Designing an antibody against a VRR-NUC domain-containing protein

Our target was a VRR-NUC domain-containing protein, or possibly one domain of it. The site lay mainly on a helix near the C-terminus and the tail that follows, with a few other loops and a strand nearby.

The target sequence: MTLKGREAAIQDSIRVALAKAGYVVFRTNVGKVKTADGRWFDTGLPTGFPDLIGYKPDNGRIFFIEVKTPIGRRRKDQVNFANGLRDKNVIYGVARSAKEAVTIVRDELKLLED

The starting antibody Fv: VH: QVQLQQSGPGLVKPSGTLSLTCAVSGASMSSEQKLSWVRQSPGRGLEWIGGIYVGEDADYSPSLKSRVTMSVDQPKNQFSLHLTSVTAADTAVYYCARRQAGKQYWGQGTLVTVSS VL: DIQLTQSPSSLSVSVGDRVTITCRASQATYRLLAWYQQKPGKAPKLLLYARSKLPSGVPSRFSGSGSGTDFTLTISSLQPEDFATYYCQHSQDEQFFGGGTKVEIK

Modelled complex:
């Protein structure tokens, strides 16, 4: 399994676990993609935007989760996005497993350093 | 005000079962809290026994896993610890704890003596 | 699995001293570390969680830092109420403690 395939599997397990914990979670697409008819489509999300966005229904607290394999590291644009959250009342973290992601959201952590 | 009140026998015979209950007042249980048991032998450090989120399987210390069970009684707002086949090595002060985000609450502690 | 090694096991210090306690994890995969203070006959008290976050009501003289496998708790100017035993803890599903560091009056 490639690194991209392994990361996608981790992301799927994180989405399922966050949903089972009662959180609302969405997968994102970033940048421009080519449509089936050959035209460019701007997703409206900049490069560096986290893989997952959601909120806790009980208090409305927004969360962002960047998904990585155990050896994966954030790109500069992903680090720059995270640093923009420094003074914001939001949840953020890099997760390499479902348990890690759920902990970040449950504990309402803002882990700007990986 | 959230408070945790422990109950259960303070004396257990060797080979018996240690059973403790922690009653939570001032807040309802939900899947947002981690419920834990921790023990401390006299004059020694803290030892994590296990933890559980409501509605999920418990996590147990590998050294105790074969002898320990935790349970949650959500309607009674209580959670419990059972440790089987006890020996003198299980003599300790036992604490229950509840954590949600950065807030943590502890029970008063129960000295359980295993006496032959 | 994950082991936490604290050092030193004890310190003799004076009021006003800067105190540094270290916690070494056996693996770098655990970034969520907590620190606890415990006085004799009392339950532990949370001092820091998620490596460096300070709970409400904990004095700012307590700080935490670290990366990889090495973590520190620092008390910038020890106060009389800070004589206690301090523990680090891995704060995810498996919540193992370090062996403790007793901070005693010199």
């Amino acid at each position: 399994m490639t690194l991209k395939g392994r990361e996608a599997a981790i992301q799927d397990s994180i989405r399922v676990a966050l949903a089972k914990a009662g959180y609302v979670v969405f997968r994102t697409n970033v940048g421009k993609v080519k449509t089936a008819d050959g035209r460019w489509f701007d997703t409206g999300l900049p490069t560096g935007f986290p893989d997952l966005i959601g909120y806790k229904p009980d208090n409305g607290r927004i969360f962002f989760i960047e998904v990585k394999t155990p050896i994966g590291r954030r790109r500069k644009d992903q680090v720059n996005f995270a640093n923009g959250l420094r003074d914001k009342n939001v949840i953020y973290g890099v997760a390499r497993s479902a348990k890690e992601a759920v902990t970040i959201v449950r504990d309402e952590l803002k882990l700007l350093e990986d | 005000q959230v408070q945790l009140q422990q109950s259960g026998p303070g004396l257990v015979k060797p080979s018996g079962t240690l059973s403790l209950t922690c009653a939570v007042s001032g807040a309802s249980m939900s899947s947002e809290q981690k419920l834990s048991w921790v023990r401390q032998s006299p004059g020694r450090g803290l030892e994590w026994i296990g933890g559980i989120y409501v509605g999920e399987d418990a996590d147990y210390s590998p050294s105790l896993k074969s002898r320990v069970t935790m349970s949650v009684d959500q309607p009674k707002n209580q959670f419990s610890l059972h440790l089987t086949s006890v020996t003198a090595a299980d003599t300790a002060v036992y604490y229950c704890a509840r954590r949600q985000a950065g807030k943590q609450y502890w029970g008063q502690g129960t000295l359980v003596t295993v006496s032959s | 699995d994950i082991q936490l090694t604290q050092s030193p096991s004890s310190l003799s210090v004076s009021v006003g001293d800067r105190v540094t306690i270290t916690c070494r994890a056996s693996q770098a995969t655990y970034r969520l570390l907590a620190w606890y203070q415990q006085k004799p006959g009392k339950a532990p008290k949370l001092l820091l969680y998620a490596r460096s976050k300070l709970p409400s009501g904990v004095p700012s003289r307590f700080s935490g830092s670290g990366s990889g496998t090495d973590f520190t708790l620092t008390i910038s100017s020890l106060q009389p109420e800070d004589f206690a035993t301090y523990y680090c803890q891995h704060s995810q599903d498996e919540q193992f403690f370090g062996g403790g560091t007793k901070v005693e009056i010199k």

Residues are numbered sequentially along each chain, without an antibody numbering scheme. Every structure and outcome here came from a prediction model, so the effects on binding are plausible guesses and were never measured.

At the outset, heavy-chain E32, E56 and R99 formed salt bridges with the target's K56, R106 and D107, respectively, while the light chain lay against the target's T103, L109 and L111. A script chose the swaps, and each step was compared with the best design so far, the baseline.

We began with heavy-chain Y53R, and its predicted consequence for complex formation was essentially none. The tyrosine, in CDR-H2, had packed on the target's R106. Arginine kept that packing and added a salt bridge to the target's D107, but it also put two positive charges side by side. Those effects may have cancelled, and the baseline stayed.

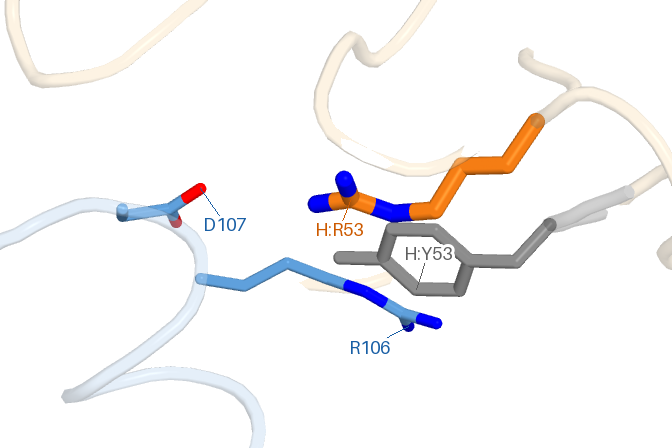
Heavy-chain Y53R near the target's R106 and D107, with the old side chain gray, the new one orange and target residues blue. The close-ups each come from a single predicted structure, whose polar contacts are dashed; only those that persist from model to model count as bonds in the text.

The heavy-chain S31A/light-chain D93E substitution was predicted to be neutral for affinity. Heavy-chain position 31, in CDR-H1, hydrogen-bonded to the target's R106 through its backbone, which alanine did equally well. In CDR-L3, glutamate still packed on the target's K99 but lost the aspartate's salt bridge, hinting that this bridge was dispensable. Neither swap was kept.

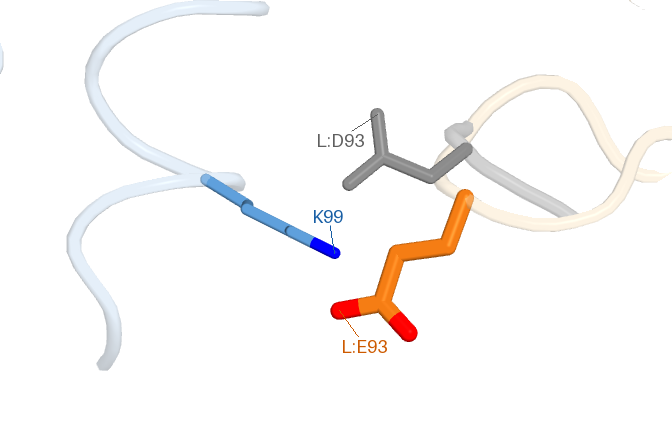
Light-chain D93E beside the target's K99.

With heavy-chain S31M/light-chain A50D, the modelled complex was likely looser than the baseline. The serine had bonded to the target's R106, and the CDR-L2 alanine had rested on the target's L109. The model could not place the variant reliably, so there were no new contacts to read. A charge beside a leucine may have been costly, but we could not separate the swaps, and both were dropped.

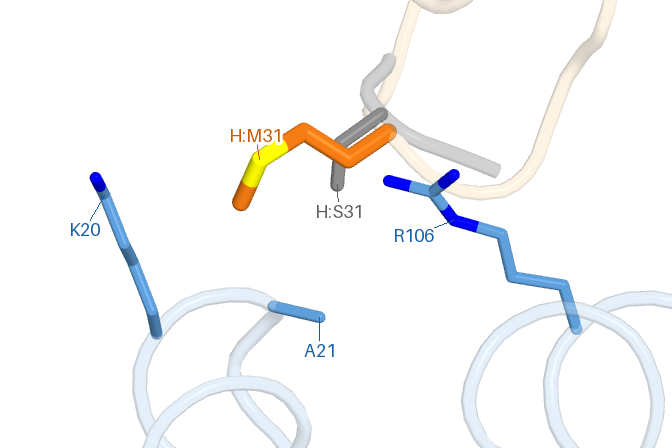
Heavy-chain S31M with the target's K20, A21 and R106.

After heavy-chain Y53E, the binder was expected to bind far more loosely. You might think glutamate would pair with the target's R106, yet no trustworthy arrangement emerged. Perhaps it offered less packing surface than tyrosine or arginine, or brought its charge too near the target's D107. Tyrosine stayed.

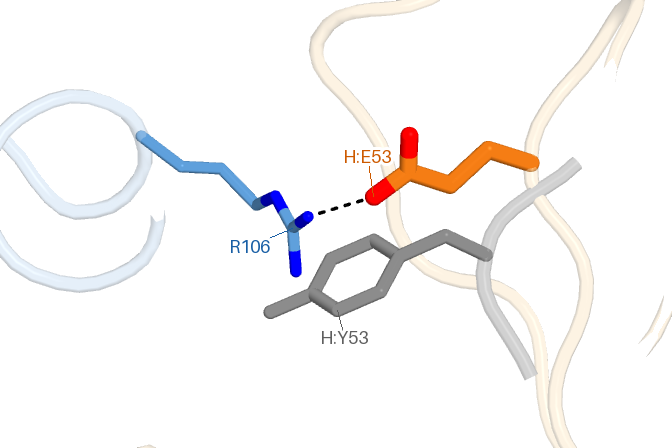
Heavy-chain Y53E facing the target's R106.

Then came light-chain L32F, and the predicted consequence was a gain. This CDR-L1 leucine had touched the target's T103, L109 and L111. Phenylalanine gave up L111, kept the others, and reached the target's E100 and I104. The broad ring presumably covered the face of the helix more fully. This design became the baseline.

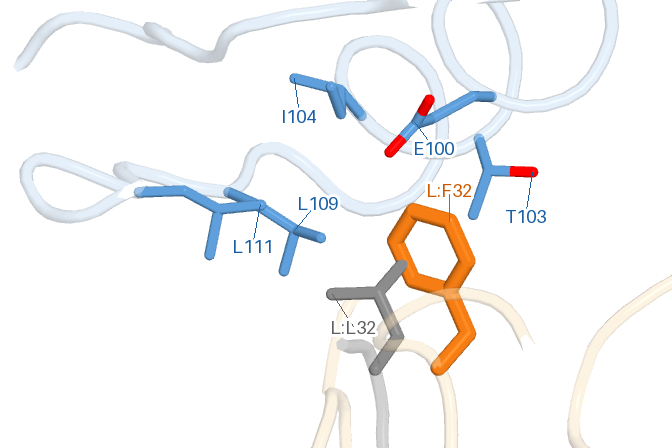
Light-chain L32F among the target's E100, T103, I104, L109 and L111.

The heavy-chain R99K/light-chain R31L substitution sharply reduced predicted affinity. In CDR-H3, lysine held no lasting contact where arginine had bridged to the target's D107, so a positive charge alone did not preserve the pairing. In CDR-L1, arginine had formed a salt bridge with the target's E100 and a hydrogen bond to the backbone of its V94; leucine merely packed on the target's L111. Either loss could have mattered, and both arginines stayed.

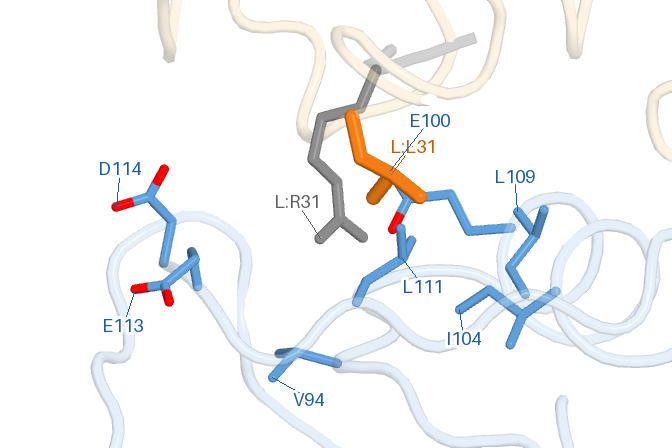
Light-chain R31L with the surrounding target residues, including V94, E100 and L111.

The complex bearing heavy-chain A101R was predicted to be no different from the baseline. Like the CDR-H3 alanine, arginine packed on the target's D107. It also made a salt bridge with the target's E108, but came close to the target's positive K56, which may have offset the benefit. We kept alanine.

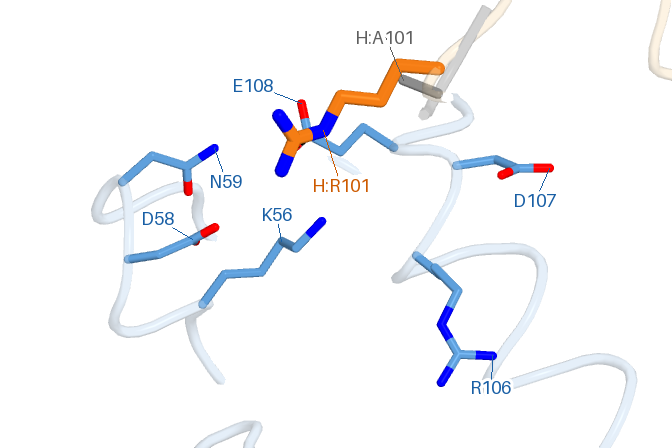
Heavy-chain A101R near the target's K56, D107 and E108.

Following heavy-chain Y53G, the binder was expected to hold on more loosely. With no side chain, the position lost its packing on the target's R106. Contacts appeared elsewhere, including a salt bridge from heavy-chain D59 to the target's K99, but evidently did not compensate. A long or broad side chain seemed useful here, and the swap was discarded.

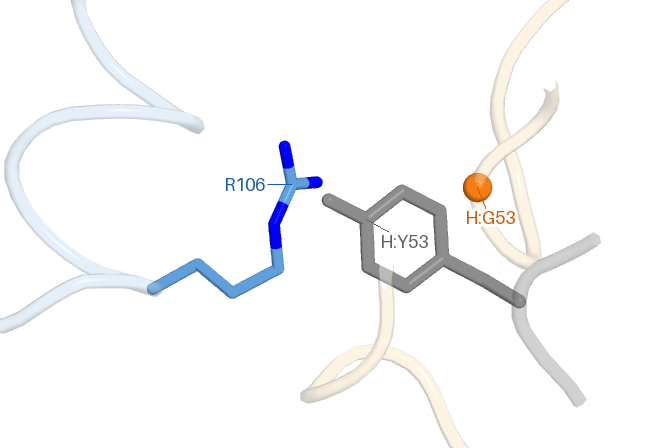
Heavy-chain Y53G beside the target's R106.

For light-chain Y49S, the predicted consequence was a loss. This framework tyrosine had leaned on the target's L109, and serine made no consistent contact. It was probably too small and polar to cover the leucine, so the baseline stood.

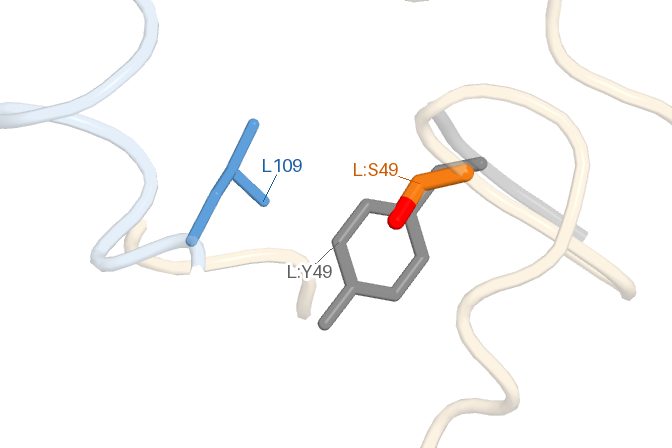
Light-chain Y49S opposite the target's L109.

The heavy-chain S31E/light-chain Q92D substitution greatly lowered predicted affinity. The serine's backbone had bonded to the target's R106, and the CDR-L3 glutamine to the target's T103. The model found no dependable placement for the variant. An aspartate near the target's E100 might have been repelled, though either added negative charge could have been responsible. Neither went forward.

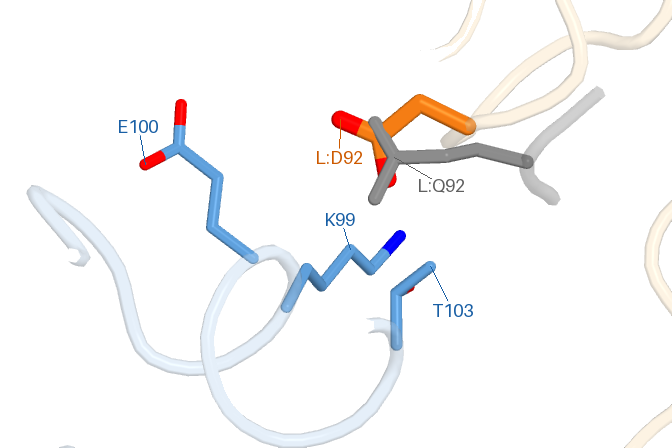
Light-chain Q92D with the target's K99, E100 and T103.

With heavy-chain E32G/light-chain D93Y, the modelled complex was likely much looser than the baseline. The CDR-H1 glutamate had hydrogen-bonded to and packed on the target's Y23, besides bridging to its K56. Glycine only grazed the target's R106 and D107, whereas the new light-chain tyrosine still packed on the target's K99. The binder shifted, and light-chain Y49 and A50 left the target's L109. Losing the glutamate looked the likelier cause, although this pair could not prove it. We dropped both.

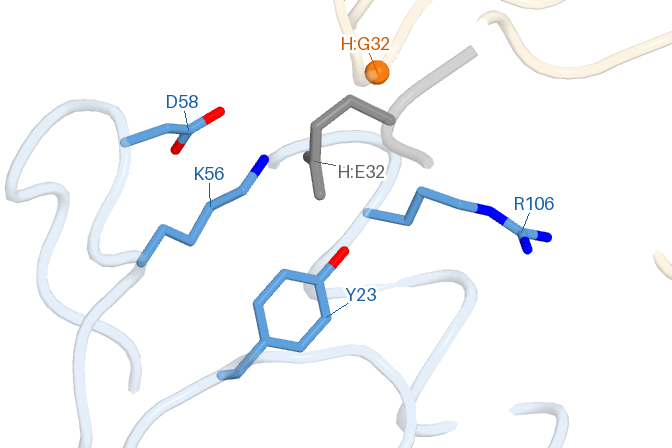
Heavy-chain E32G with the target's Y23, K56, D58 and R106.

After heavy-chain E32D/E56Y, the binder was predicted to bind more loosely. Aspartate reproduced the glutamate's contacts with the target's Y23 and K56. In CDR-H2, however, tyrosine traded the salt bridge with the target's R106 for a hydrogen bond to the backbone of its K20, and heavy-chain S31 also let go of R106. Losing those contacts with the arginine was a plausible explanation, and the baseline remained.

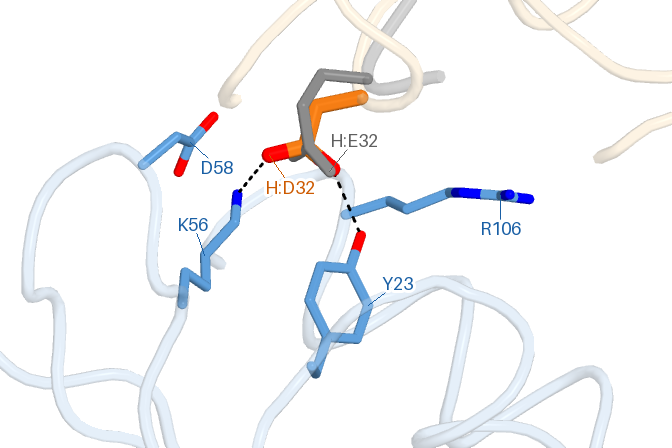
Heavy-chain E32D near the target's Y23, K56, D58 and R106.

Next was heavy-chain E32K, for which the model predicted a large loss. The bonds to the target's Y23 and K56 disappeared, as did the one from heavy-chain S31 to the target's R106. Lysine only brushed the surface, even with the target's acidic D58 nearby. This single swap suggested that the position needed an acid to pair with K56 and accept a hydrogen bond from Y23. Glutamate stayed.

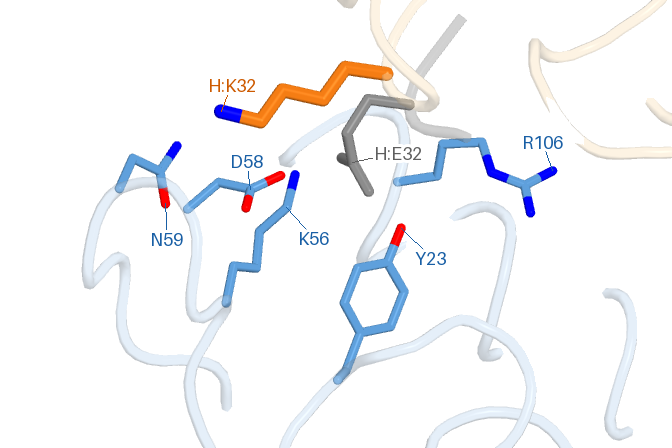
Heavy-chain E32K with the target's Y23, K56, D58, N59 and R106.

The heavy-chain S31D/light-chain Y49L substitution was expected to reduce affinity. Aspartate lost the backbone bond to the target's R106 and made only glancing contact there and at the target's A21. Leucine still packed on the target's L109 and also reached its D107. The contacts pointed toward the heavy-chain swap without isolating it, and neither was retained.

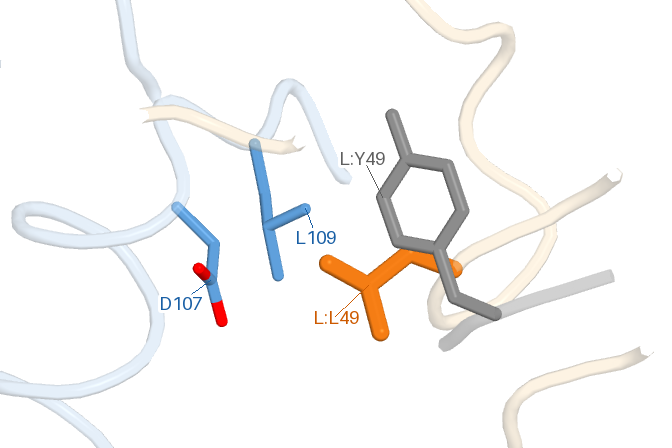
Light-chain Y49L against the target's D107 and L109.

The complex carrying heavy-chain R99Y/light-chain F32I was computed to be far looser than the baseline. Tyrosine could pack on the target's D107 but could not form the arginine's salt bridge. Isoleucine touched only the target's T103, surrendering the ring's contacts with E100, I104 and L109. Heavy-chain S31 and E32 lost contacts too. With both chains giving up contacts, we could not divide the blame, and both swaps were dropped.

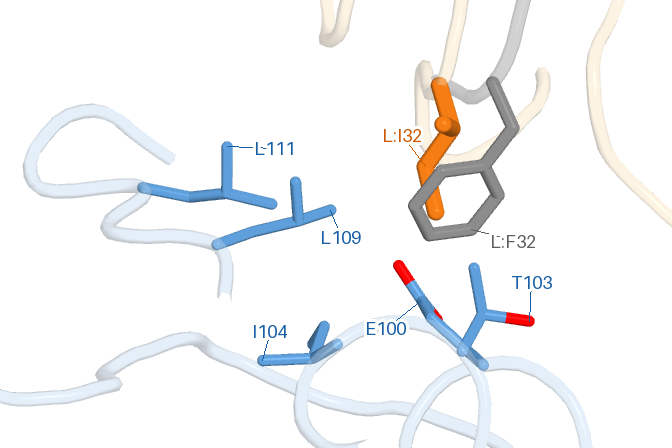
Light-chain F32I among the target's E100, T103, I104, L109 and L111.

After heavy-chain Y53R, now on the baseline containing light-chain F32, the binder was expected to bind as before. Arginine again replaced the tyrosine's packing on the target's R106 despite their like charges, this time without bridging to the target's D107. That suggested the packing was what maintained the fit. Tyrosine remained.

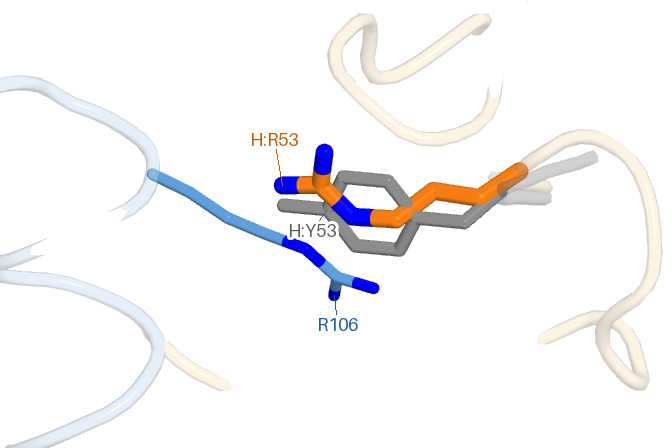
Heavy-chain Y53R alongside the target's R106.

For heavy-chain R99H/light-chain Y49V, the predicted consequence was a loss. Histidine scarcely reached the target's D107, where arginine had made a salt bridge, and valine scarcely reached the target's L109, where tyrosine had packed. Light-chain A50 also lost L109. Both replacements were probably too short, and neither was kept.

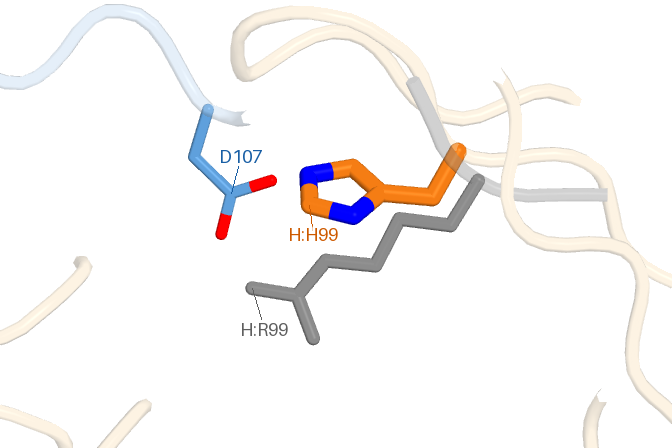
Heavy-chain R99H facing the target's D107.

The heavy-chain S31R/light-chain Q92L substitution enhanced predicted affinity. Arginine preserved the backbone bond to the target's R106 and added a hydrogen bond to the backbone of its A21. Leucine exchanged the glutamine's hydrogen bond to the target's T103 for packing on T103 and E100. Elsewhere, light-chain R31 and R51 gained contacts with the target's tail, at L111 and D114 respectively, while light-chain F32 lost the target's L109. Longer reach on one side and nonpolar packing on the other may both have helped, but neither swap was tested alone. The pair became the baseline.

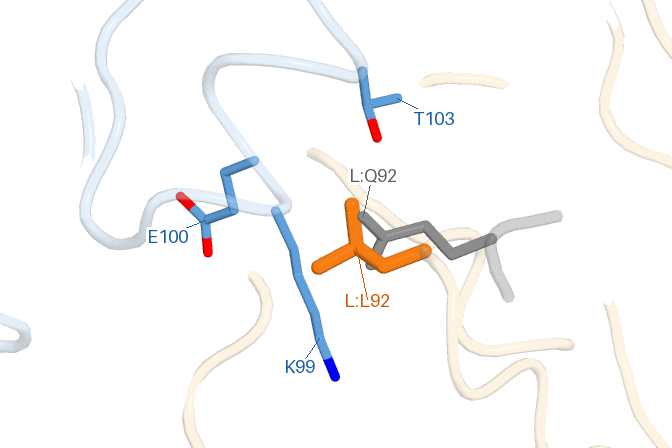
Light-chain Q92L with the target's K99, E100 and T103.

That made the best design overall heavy-chain S31R with light-chain L32F/Q92L. It was predicted to bind far better than the start, although confidence in its modelled interface was only moderate.

The final sequence: VH: QVQLQQSGPGLVKPSGTLSLTCAVSGASMSREQKLSWVRQSPGRGLEWIGGIYVGEDADYSPSLKSRVTMSVDQPKNQFSLHLTSVTAADTAVYYCARRQAGKQYWGQGTLVTVSS VL: DIQLTQSPSSLSVSVGDRVTITCRASQATYRFLAWYQQKPGKAPKLLLYARSKLPSGVPSRFSGSGSGTDFTLTISSLQPEDFATYYCQHSLDEQFFGGGTKVEIK

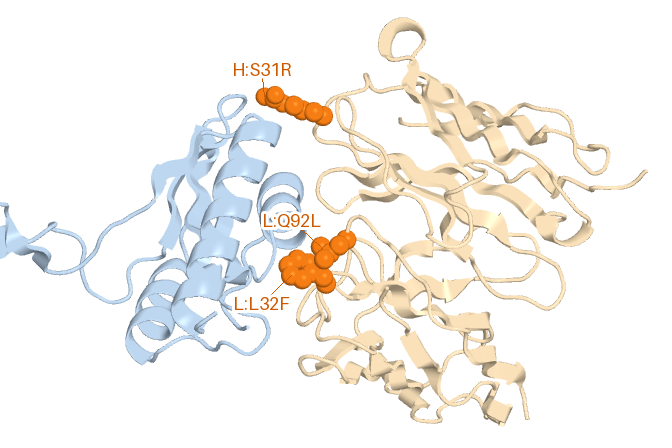
The whole final complex, with the target pale blue, the binder pale orange and the side chains that differ from the start as orange spheres.

So what did this target want? On the heavy chain, the predictions favored an acid at 32 for the target's Y23 and K56, and tyrosine or arginine at 53 to pack on its R106. They also supported glutamate at 56 for R106, arginine at 99 for the target's D107, and arginine at 31 reaching the backbone of its A21, though these were varied only in pairs.

On the light chain, the predictions favored an aromatic ring at 32 over the target's E100, T103 and I104, and a large, mostly nonpolar side chain at 49 against its L109. Leucine at 92 on the same helix and arginine at 31 near the tail had support only from paired swaps.

The predictions argued against a positive charge at heavy-chain 32, glycine or glutamate at heavy-chain 53, and serine at light-chain 49. More tentatively, they disfavored replacing heavy-chain R99 or adding acids at heavy-chain 31 and light-chain 50 or 92. New salt bridges brought no predicted gain when they also placed like charges together.